# Designing a nanobody against a Bacillus subtilis EIIB protein

A lone tyrosine sits among several methionines at the site considered here, a patch of helices and a loop on the oligo-beta-mannoside-specific EIIB component of the Bacillus subtilis phosphotransferase system. Every structure below is computed, and each substitution's effect is judged from the predicted interface, not measured.

Target sequence: MKKILLACSSGMSTSLLVTKMKEYAQSIGEEAEIWAVGQDKAKEDMRKADAVLIGPQMSFLKSELQKEADQYNIQVEVIDMMAYGMADGKKAYEQALSLMVNQ

Starting nanobody: EVQLVESGGGVVQPGRSLRLSCAASGFTISESNMHWVRQAPGKGLEWIGNIYFFGITLYNPSLKSLVTISRDDSTNTLYLQMNSLRAEDTAIYYCARTPPDVFFVLIEFLDSWGKGTLVTVSS

Predicted starting complex, target first:
Amino acid sequence: MKKILLACSSGMSTSLLVTKMKEYAQSIGEEAEIWAVGQDKAKEDMRKADAVLIGPQMSFLKSELQKEADQYNIQVEVIDMMAYGMADGKKAYEQALSLMVNQ
Amino acid sequence: EVQLVESGGGVVQPGRSLRLSCAASGFTISESNMHWVRQAPGKGLEWIGNIYFFGITLYNPSLKSLVTISRDDSTNTLYLQMNSLRAEDTAIYYCARTPPDVFFVLIEFLDSWGKGTLVTVSS
Repeated sequence: MKKILLACSSGMSTSLLVTKMKEYAQSIGEEAEIWAVGQDKAKEDMRKADAVLIGPQMSFLKSELQKEADQYNIQVEVIDMMAYGMADGKKAYEQALSLMVNQ
Repeated sequence: EVQLVESGGGVVQPGRSLRLSCAASGFTISESNMHWVRQAPGKGLEWIGNIYFFGITLYNPSLKSLVTISRDDSTNTLYLQMNSLRAEDTAIYYCARTPPDVFFVLIEFLDSWGKGTLVTVSS
């Protein structure tokens, strides 16, 4: 089971993107656990994940979050800006998968 | 009352540059996500790009090399710089906004619109 954490501000936009990613994973027959947390829980929750995408608003935290993620051998990346803006669940999901391939 | 007023449109020769302005009142633009959209004659609405309240810009990939969006928080004004204009850039140009918690750039989420400014690119 693939485990994907979105570290984003909460709100309708984040919830919809998570839903779109889950719908895409299901449409291709993949089992995935996908969830979102705010800045304050990102470090705590990343140990549960195989990959972490962070929202553009939190991009200044990438280095800090990557240092923490290195302890778990997890890659952290800023979500593709168009995937975020367009609520593109496929593109966001595929980005997360690309972070796992480098493991 | 929320108002958005575009200006700077007109007739311009191909290859030239043009900067459009959008004066905002009734809200602070640095607390919203601001967008530019255009509609060419006989065409649907085309999203050009935005600037998020936190300052990051996003552009339609087909226009990214031709346009720049900026804002001046001290004058509450949004700008669209367009370069190397072509006849197909003839359109009515609108500014619009979404609330800060709406990060989508989909046109159906734009809650306030200006009246538009016409740009005609013609010899």

Numbering runs sequentially along each chain, not by an antibody scheme. The nanobody's CDR2 loop faces target P56, Q57, M81 and M82, while CDR3 meets S13, L16 and the stretch from Y84 to A87. Each candidate is built from and compared with the baseline, the best design so far.

1. What happens when CDR3 takes both L106I and F109Y, where L106 rests against target M86 and F109 grazes M12? The candidate scores level with the baseline and is set aside. I106 only skims target L16, G85 and M86, while binder Y109, V102 and F104 settle against M12, and F104 gains a backbone hydrogen bond to S13. Gains and losses may cancel.

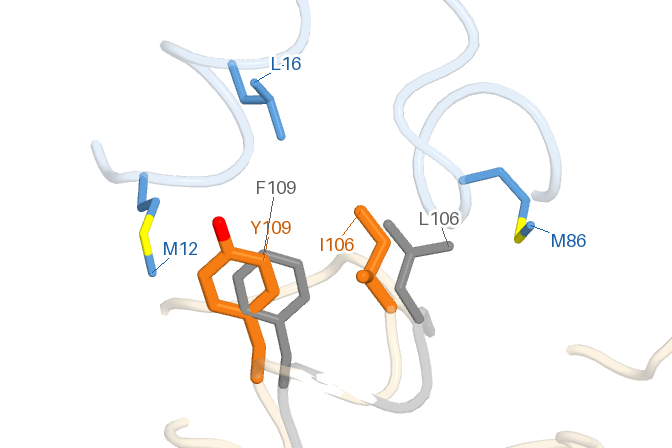
L106I and F109Y are shown with old side chains in gray, new ones in orange, and target M12, L16 and M86 in blue. Each close-up shows one of several predicted models, with close polar atoms joined by dashes; the description keeps to bonds found in a majority of the models.

2. CDR3's V102 lightly brushes target M12 and S13, so what does the longer side chain of V102L do? The prediction hardly moves, and valine stays. Leucine remains peripheral to target S10, M12 and S13, probably burying little extra surface, although binder D101 gains a backbone hydrogen bond to S13.

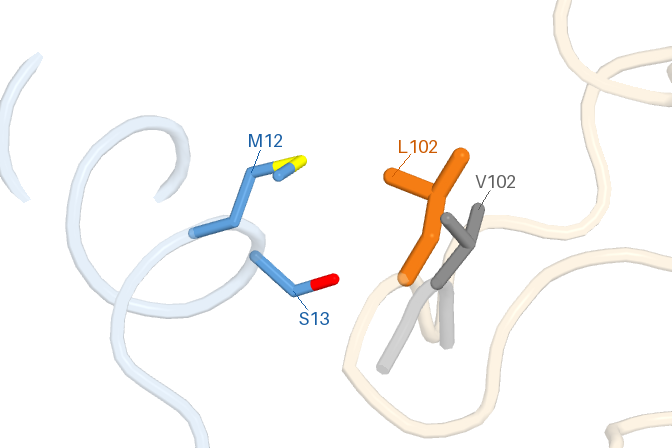
V102L appears beside target M12 and S13.

3. How does F104N fare, putting a polar amide where a CDR3 ring lies against target S13, L16 and A87? It is expected to hurt and is dropped. The model cannot place this candidate reliably, so contacts offer no explanation.

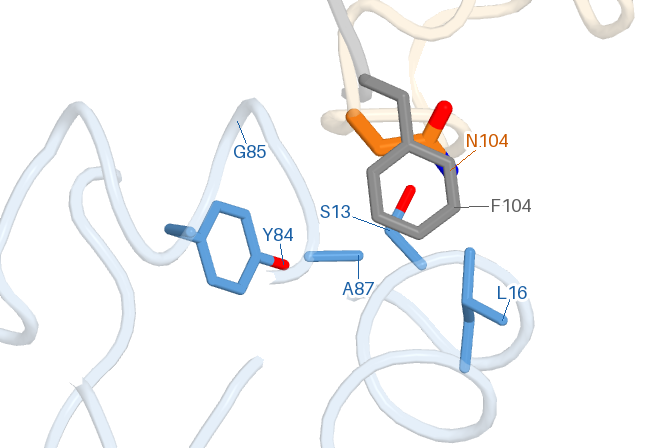
F104N is drawn with target S13, L16, Y84, G85 and A87.

4. L58 in CDR2 leans on target M81 and M82, so what follows from L58M? The candidate ties with the baseline, and leucine remains. Its pose is uncertain, but one medium-sized hydrophobic side chain may simply stand in for another.

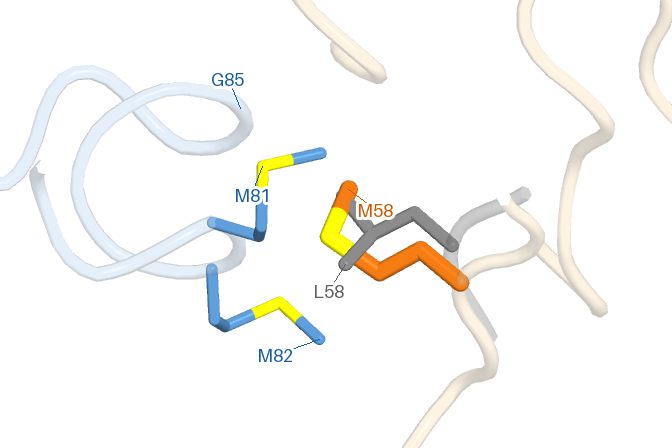
L58M is shown near target M81, M82 and G85.

5. What if F104G removes altogether the side chain that meets target S13, L16 and A87? The candidate scores about the same and is not kept. No dependable pose emerges. The ring may be dispensable, which suggests that asparagine's penalty reflects something other than lost bulk.

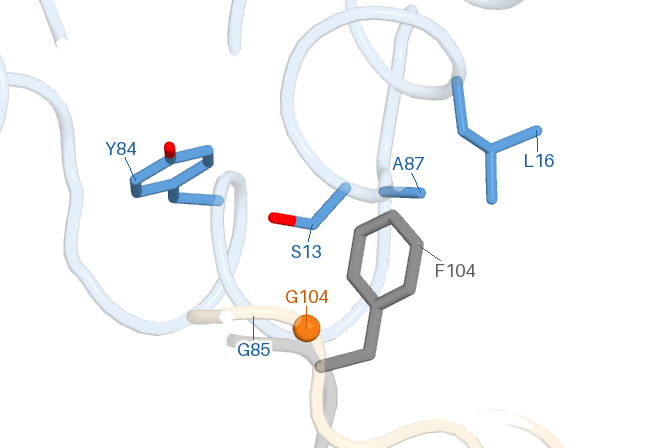
F104G appears with target S13, L16, Y84, G85 and A87.

6. CDR3's V105 nestles against target G85 and M86 and shares a backbone-to-backbone hydrogen bond with G85, so how does V105Q compare? It scores below the baseline, and valine stays. The new geometry is unclear, but a long polar side chain plausibly suits this nonpolar spot less well.

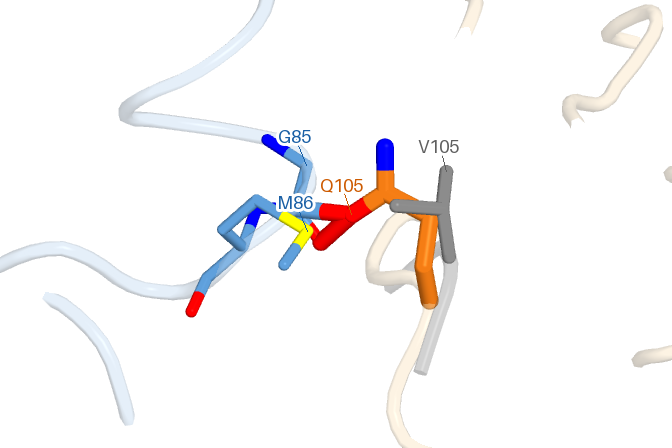
V105Q is drawn beside target G85 and M86.

7. Does F53G matter, given that this CDR2 ring only grazes target Q57? The candidate comes out slightly behind in the prediction and is discarded. Without a trustworthy pose, one can only suggest that glycine loosens the loop.

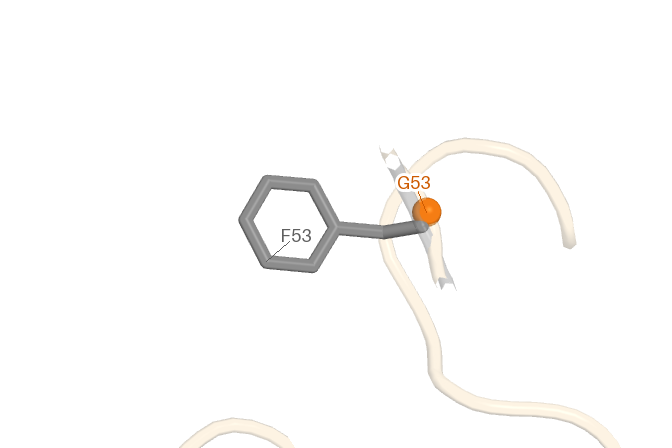
F53G is shown with the old binder laid onto the new pose and no target residue close enough to draw.

8. Y52 in CDR2 presses on target M81, so what comes of removing its hydroxyl with Y52F? This is expected to hurt slightly, and the baseline stands. The placement is uncertain, leaving any role for the hydroxyl unexplained.

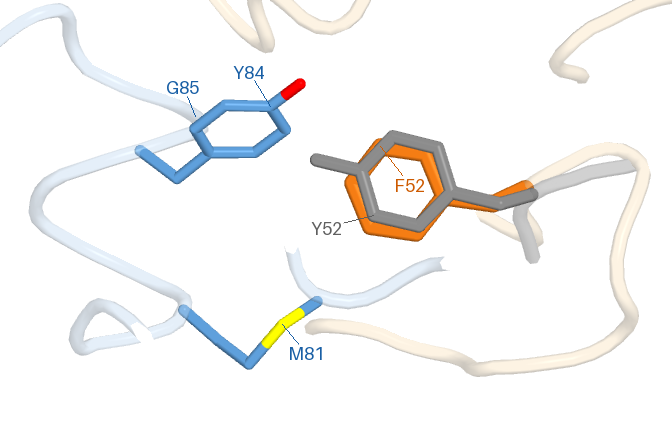
Y52F appears with target M81, Y84 and G85.

9. And what of Y52W, which offers the same target M81 a double ring? The candidate scores above the baseline and replaces it. W52 keeps M81 and also reaches target P56 and Y84, so the broad indole probably helps by bridging loop and helix.

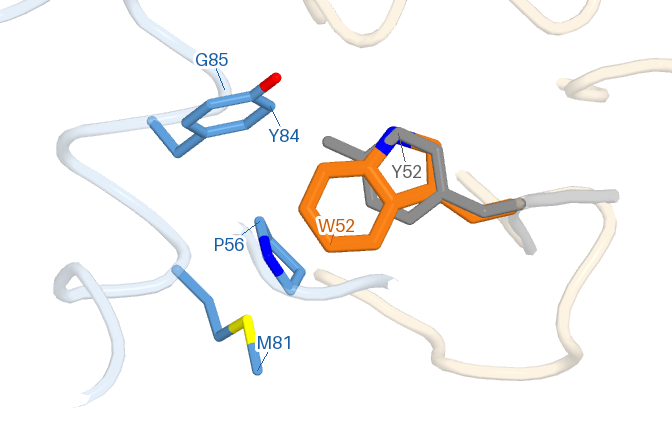
Y52W is drawn among target P56, M81, Y84 and G85.

10. With CDR3's F109 now resting on target M12, what does F109Y do alone? It makes no appreciable predicted difference and is not retained. Tyrosine keeps the contact, and binder V102 also meets M12. The shared ring seems to matter more than the hydroxyl.

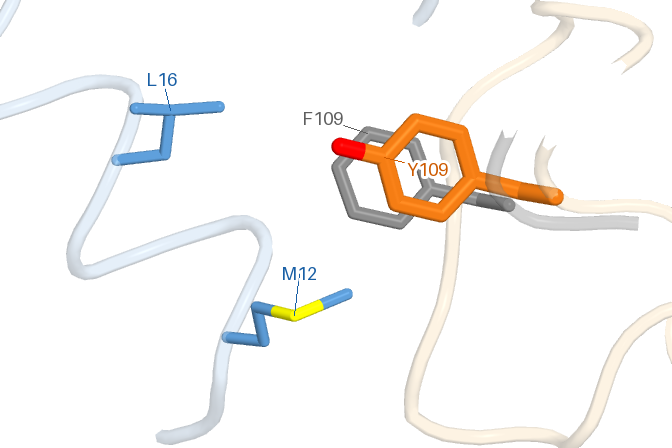
F109Y is shown beside target M12 and L16.

11. How do W52F and F104L fare together, when W52 touches target P56, M81 and Y84, and F104 touches M12, S13, L16 and A87? The candidate is expected to be a weaker binder and is dropped. F52 has no consistent partner, L104 retains S13 and L16, and binder V102 meets M12. Losing tryptophan is a likely cause, given the earlier results at 52, but this pairing cannot separate the two effects.

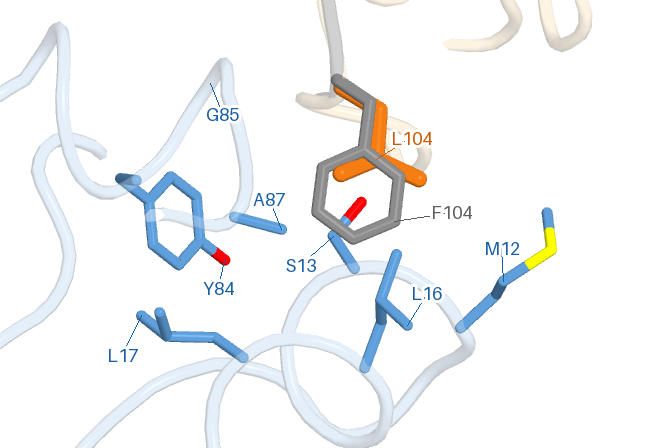
F104L appears with target M12, S13, L16, L17, Y84, G85 and A87.

12. V102 makes only glancing contact with target S13, so what does the polar substitution V102N bring? It is expected to help and joins the baseline. N102 merely brushes M12 and S13, while the framework contact with target M82 passes from P61 to W47. These contacts do not explain the gain, though asparagine may favor a useful loop shape.

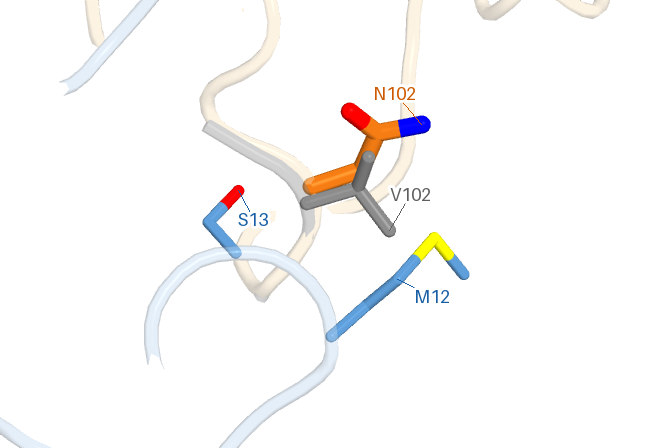
V102N is drawn near target M12 and S13.

13. What results from F54T, where a CDR2 ring covers target P56 and Q57? The candidate comes out behind in the prediction, so phenylalanine stays. Threonine scarcely reaches P56, and among other shifts binder W52 loses target Y84. Aromatic rings stack well against proline, and threonine is probably too small to do the same job.

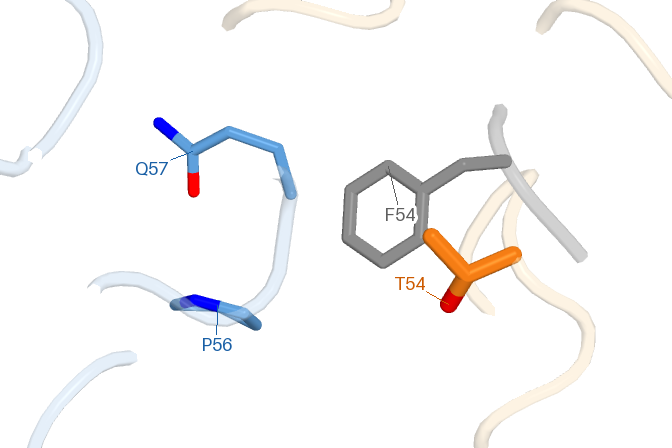
F54T is shown with target P56 and Q57.

14. CDR3's F103 lies against target S13, Q57 and Y84, with a backbone hydrogen bond to S13, and F104 against M12, S13 and L16. What happens with F103A and F104T together? The candidate comes out ahead in the prediction and becomes the baseline. A103 keeps the hydrogen bond and Y84, T104 touches S13, and binder D101 gains a backbone-to-backbone bond with target M12. Binder F53 and P61 also engage Q57 and M82, respectively. Smaller side chains may let the loop sit closer, but neither substitution can be credited alone.

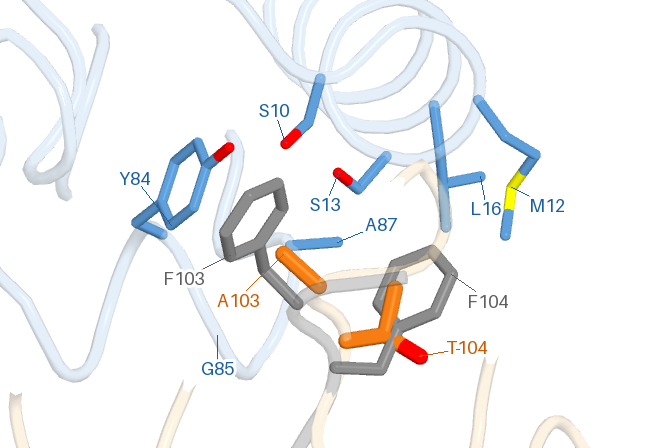
F103A and F104T appear with target S10, M12, S13, L16, Y84, G85 and A87.

15. What about S32N with A103S, when S32 in CDR1 has no lasting target contact and A103 meets target S13 and Y84? The candidate scores on a par with the baseline, and neither substitution is kept. N32 stays uninvolved, S103 preserves alanine's contacts, and binder T104 trades packing against S13 for a backbone hydrogen bond. Either small residue appears acceptable at 103.

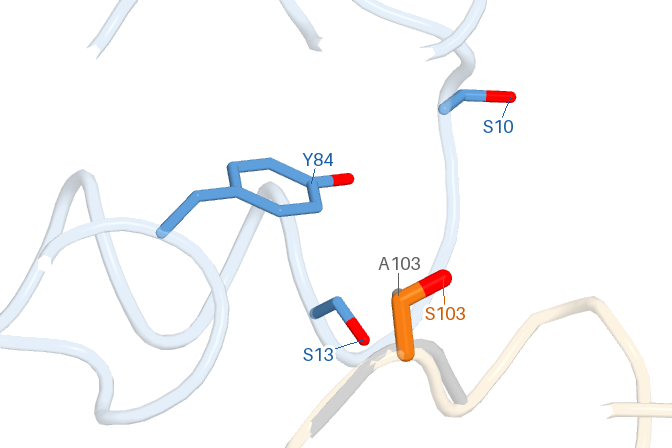
A103S is drawn beside target S10, S13 and Y84.

16. CDR3's D101 forms backbone-to-backbone hydrogen bonds with target M12 and S13, so does changing its side chain with D101Q matter? The candidate scores below the baseline, and aspartate stays. Q101 loses those bonds and only skirts G11, M12 and S13, while binder F53 and T104 lose their packing. Aspartate's shorter reach or negative charge may suit the start of this helix.

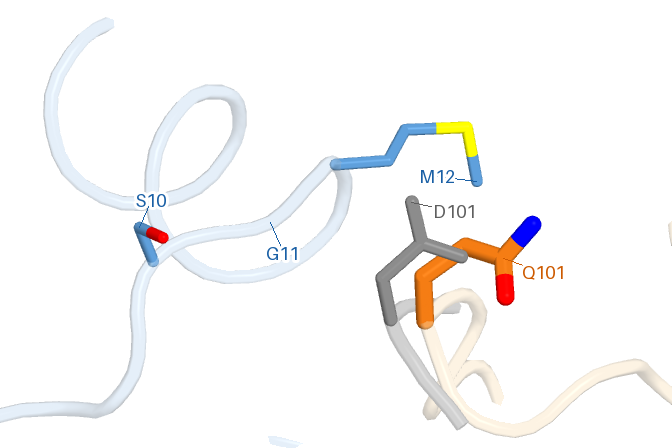
D101Q is shown with target S10, G11 and M12.

The best design overall is candidate 14, carrying Y52W, V102N, F103A and F104T. It scores far above the starting nanobody, and its interface is predicted with confidence.

Final sequence: EVQLVESGGGVVQPGRSLRLSCAASGFTISESNMHWVRQAPGKGLEWIGNIWFFGITLYNPSLKSLVTISRDDSTNTLYLQMNSLRAEDTAIYYCARTPPDNATVLIEFLDSWGKGTLVTVSS

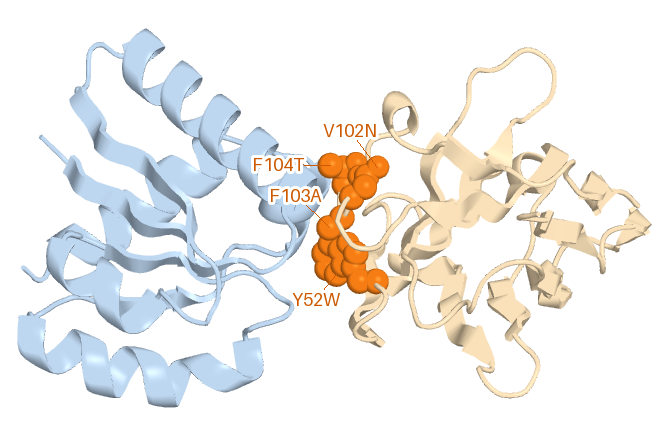
The whole final complex shows the target in pale blue, the binder in pale orange, and side chains that differ from the start as orange spheres.

Against this target, the predictions favor broad aromatic side chains in CDR2: tryptophan at 52 to span target P56, M81 and Y84, and phenylalanine at 53 and 54 along the P56 and Q57 loop. Hydrophobic residues cover the target's methionines, with binder L58 on M81 and M82, P61 on M82, V105 and L106 on M86, and F109 on M12.

Near target M12 and S13, they favor a compact CDR3 stretch that makes backbone hydrogen bonds: aspartate at 101, asparagine at 102, and small residues together at 103 and 104. They disfavor shrinking the CDR2 aromatics, placing glutamine at 101 or 105, and placing asparagine at 104.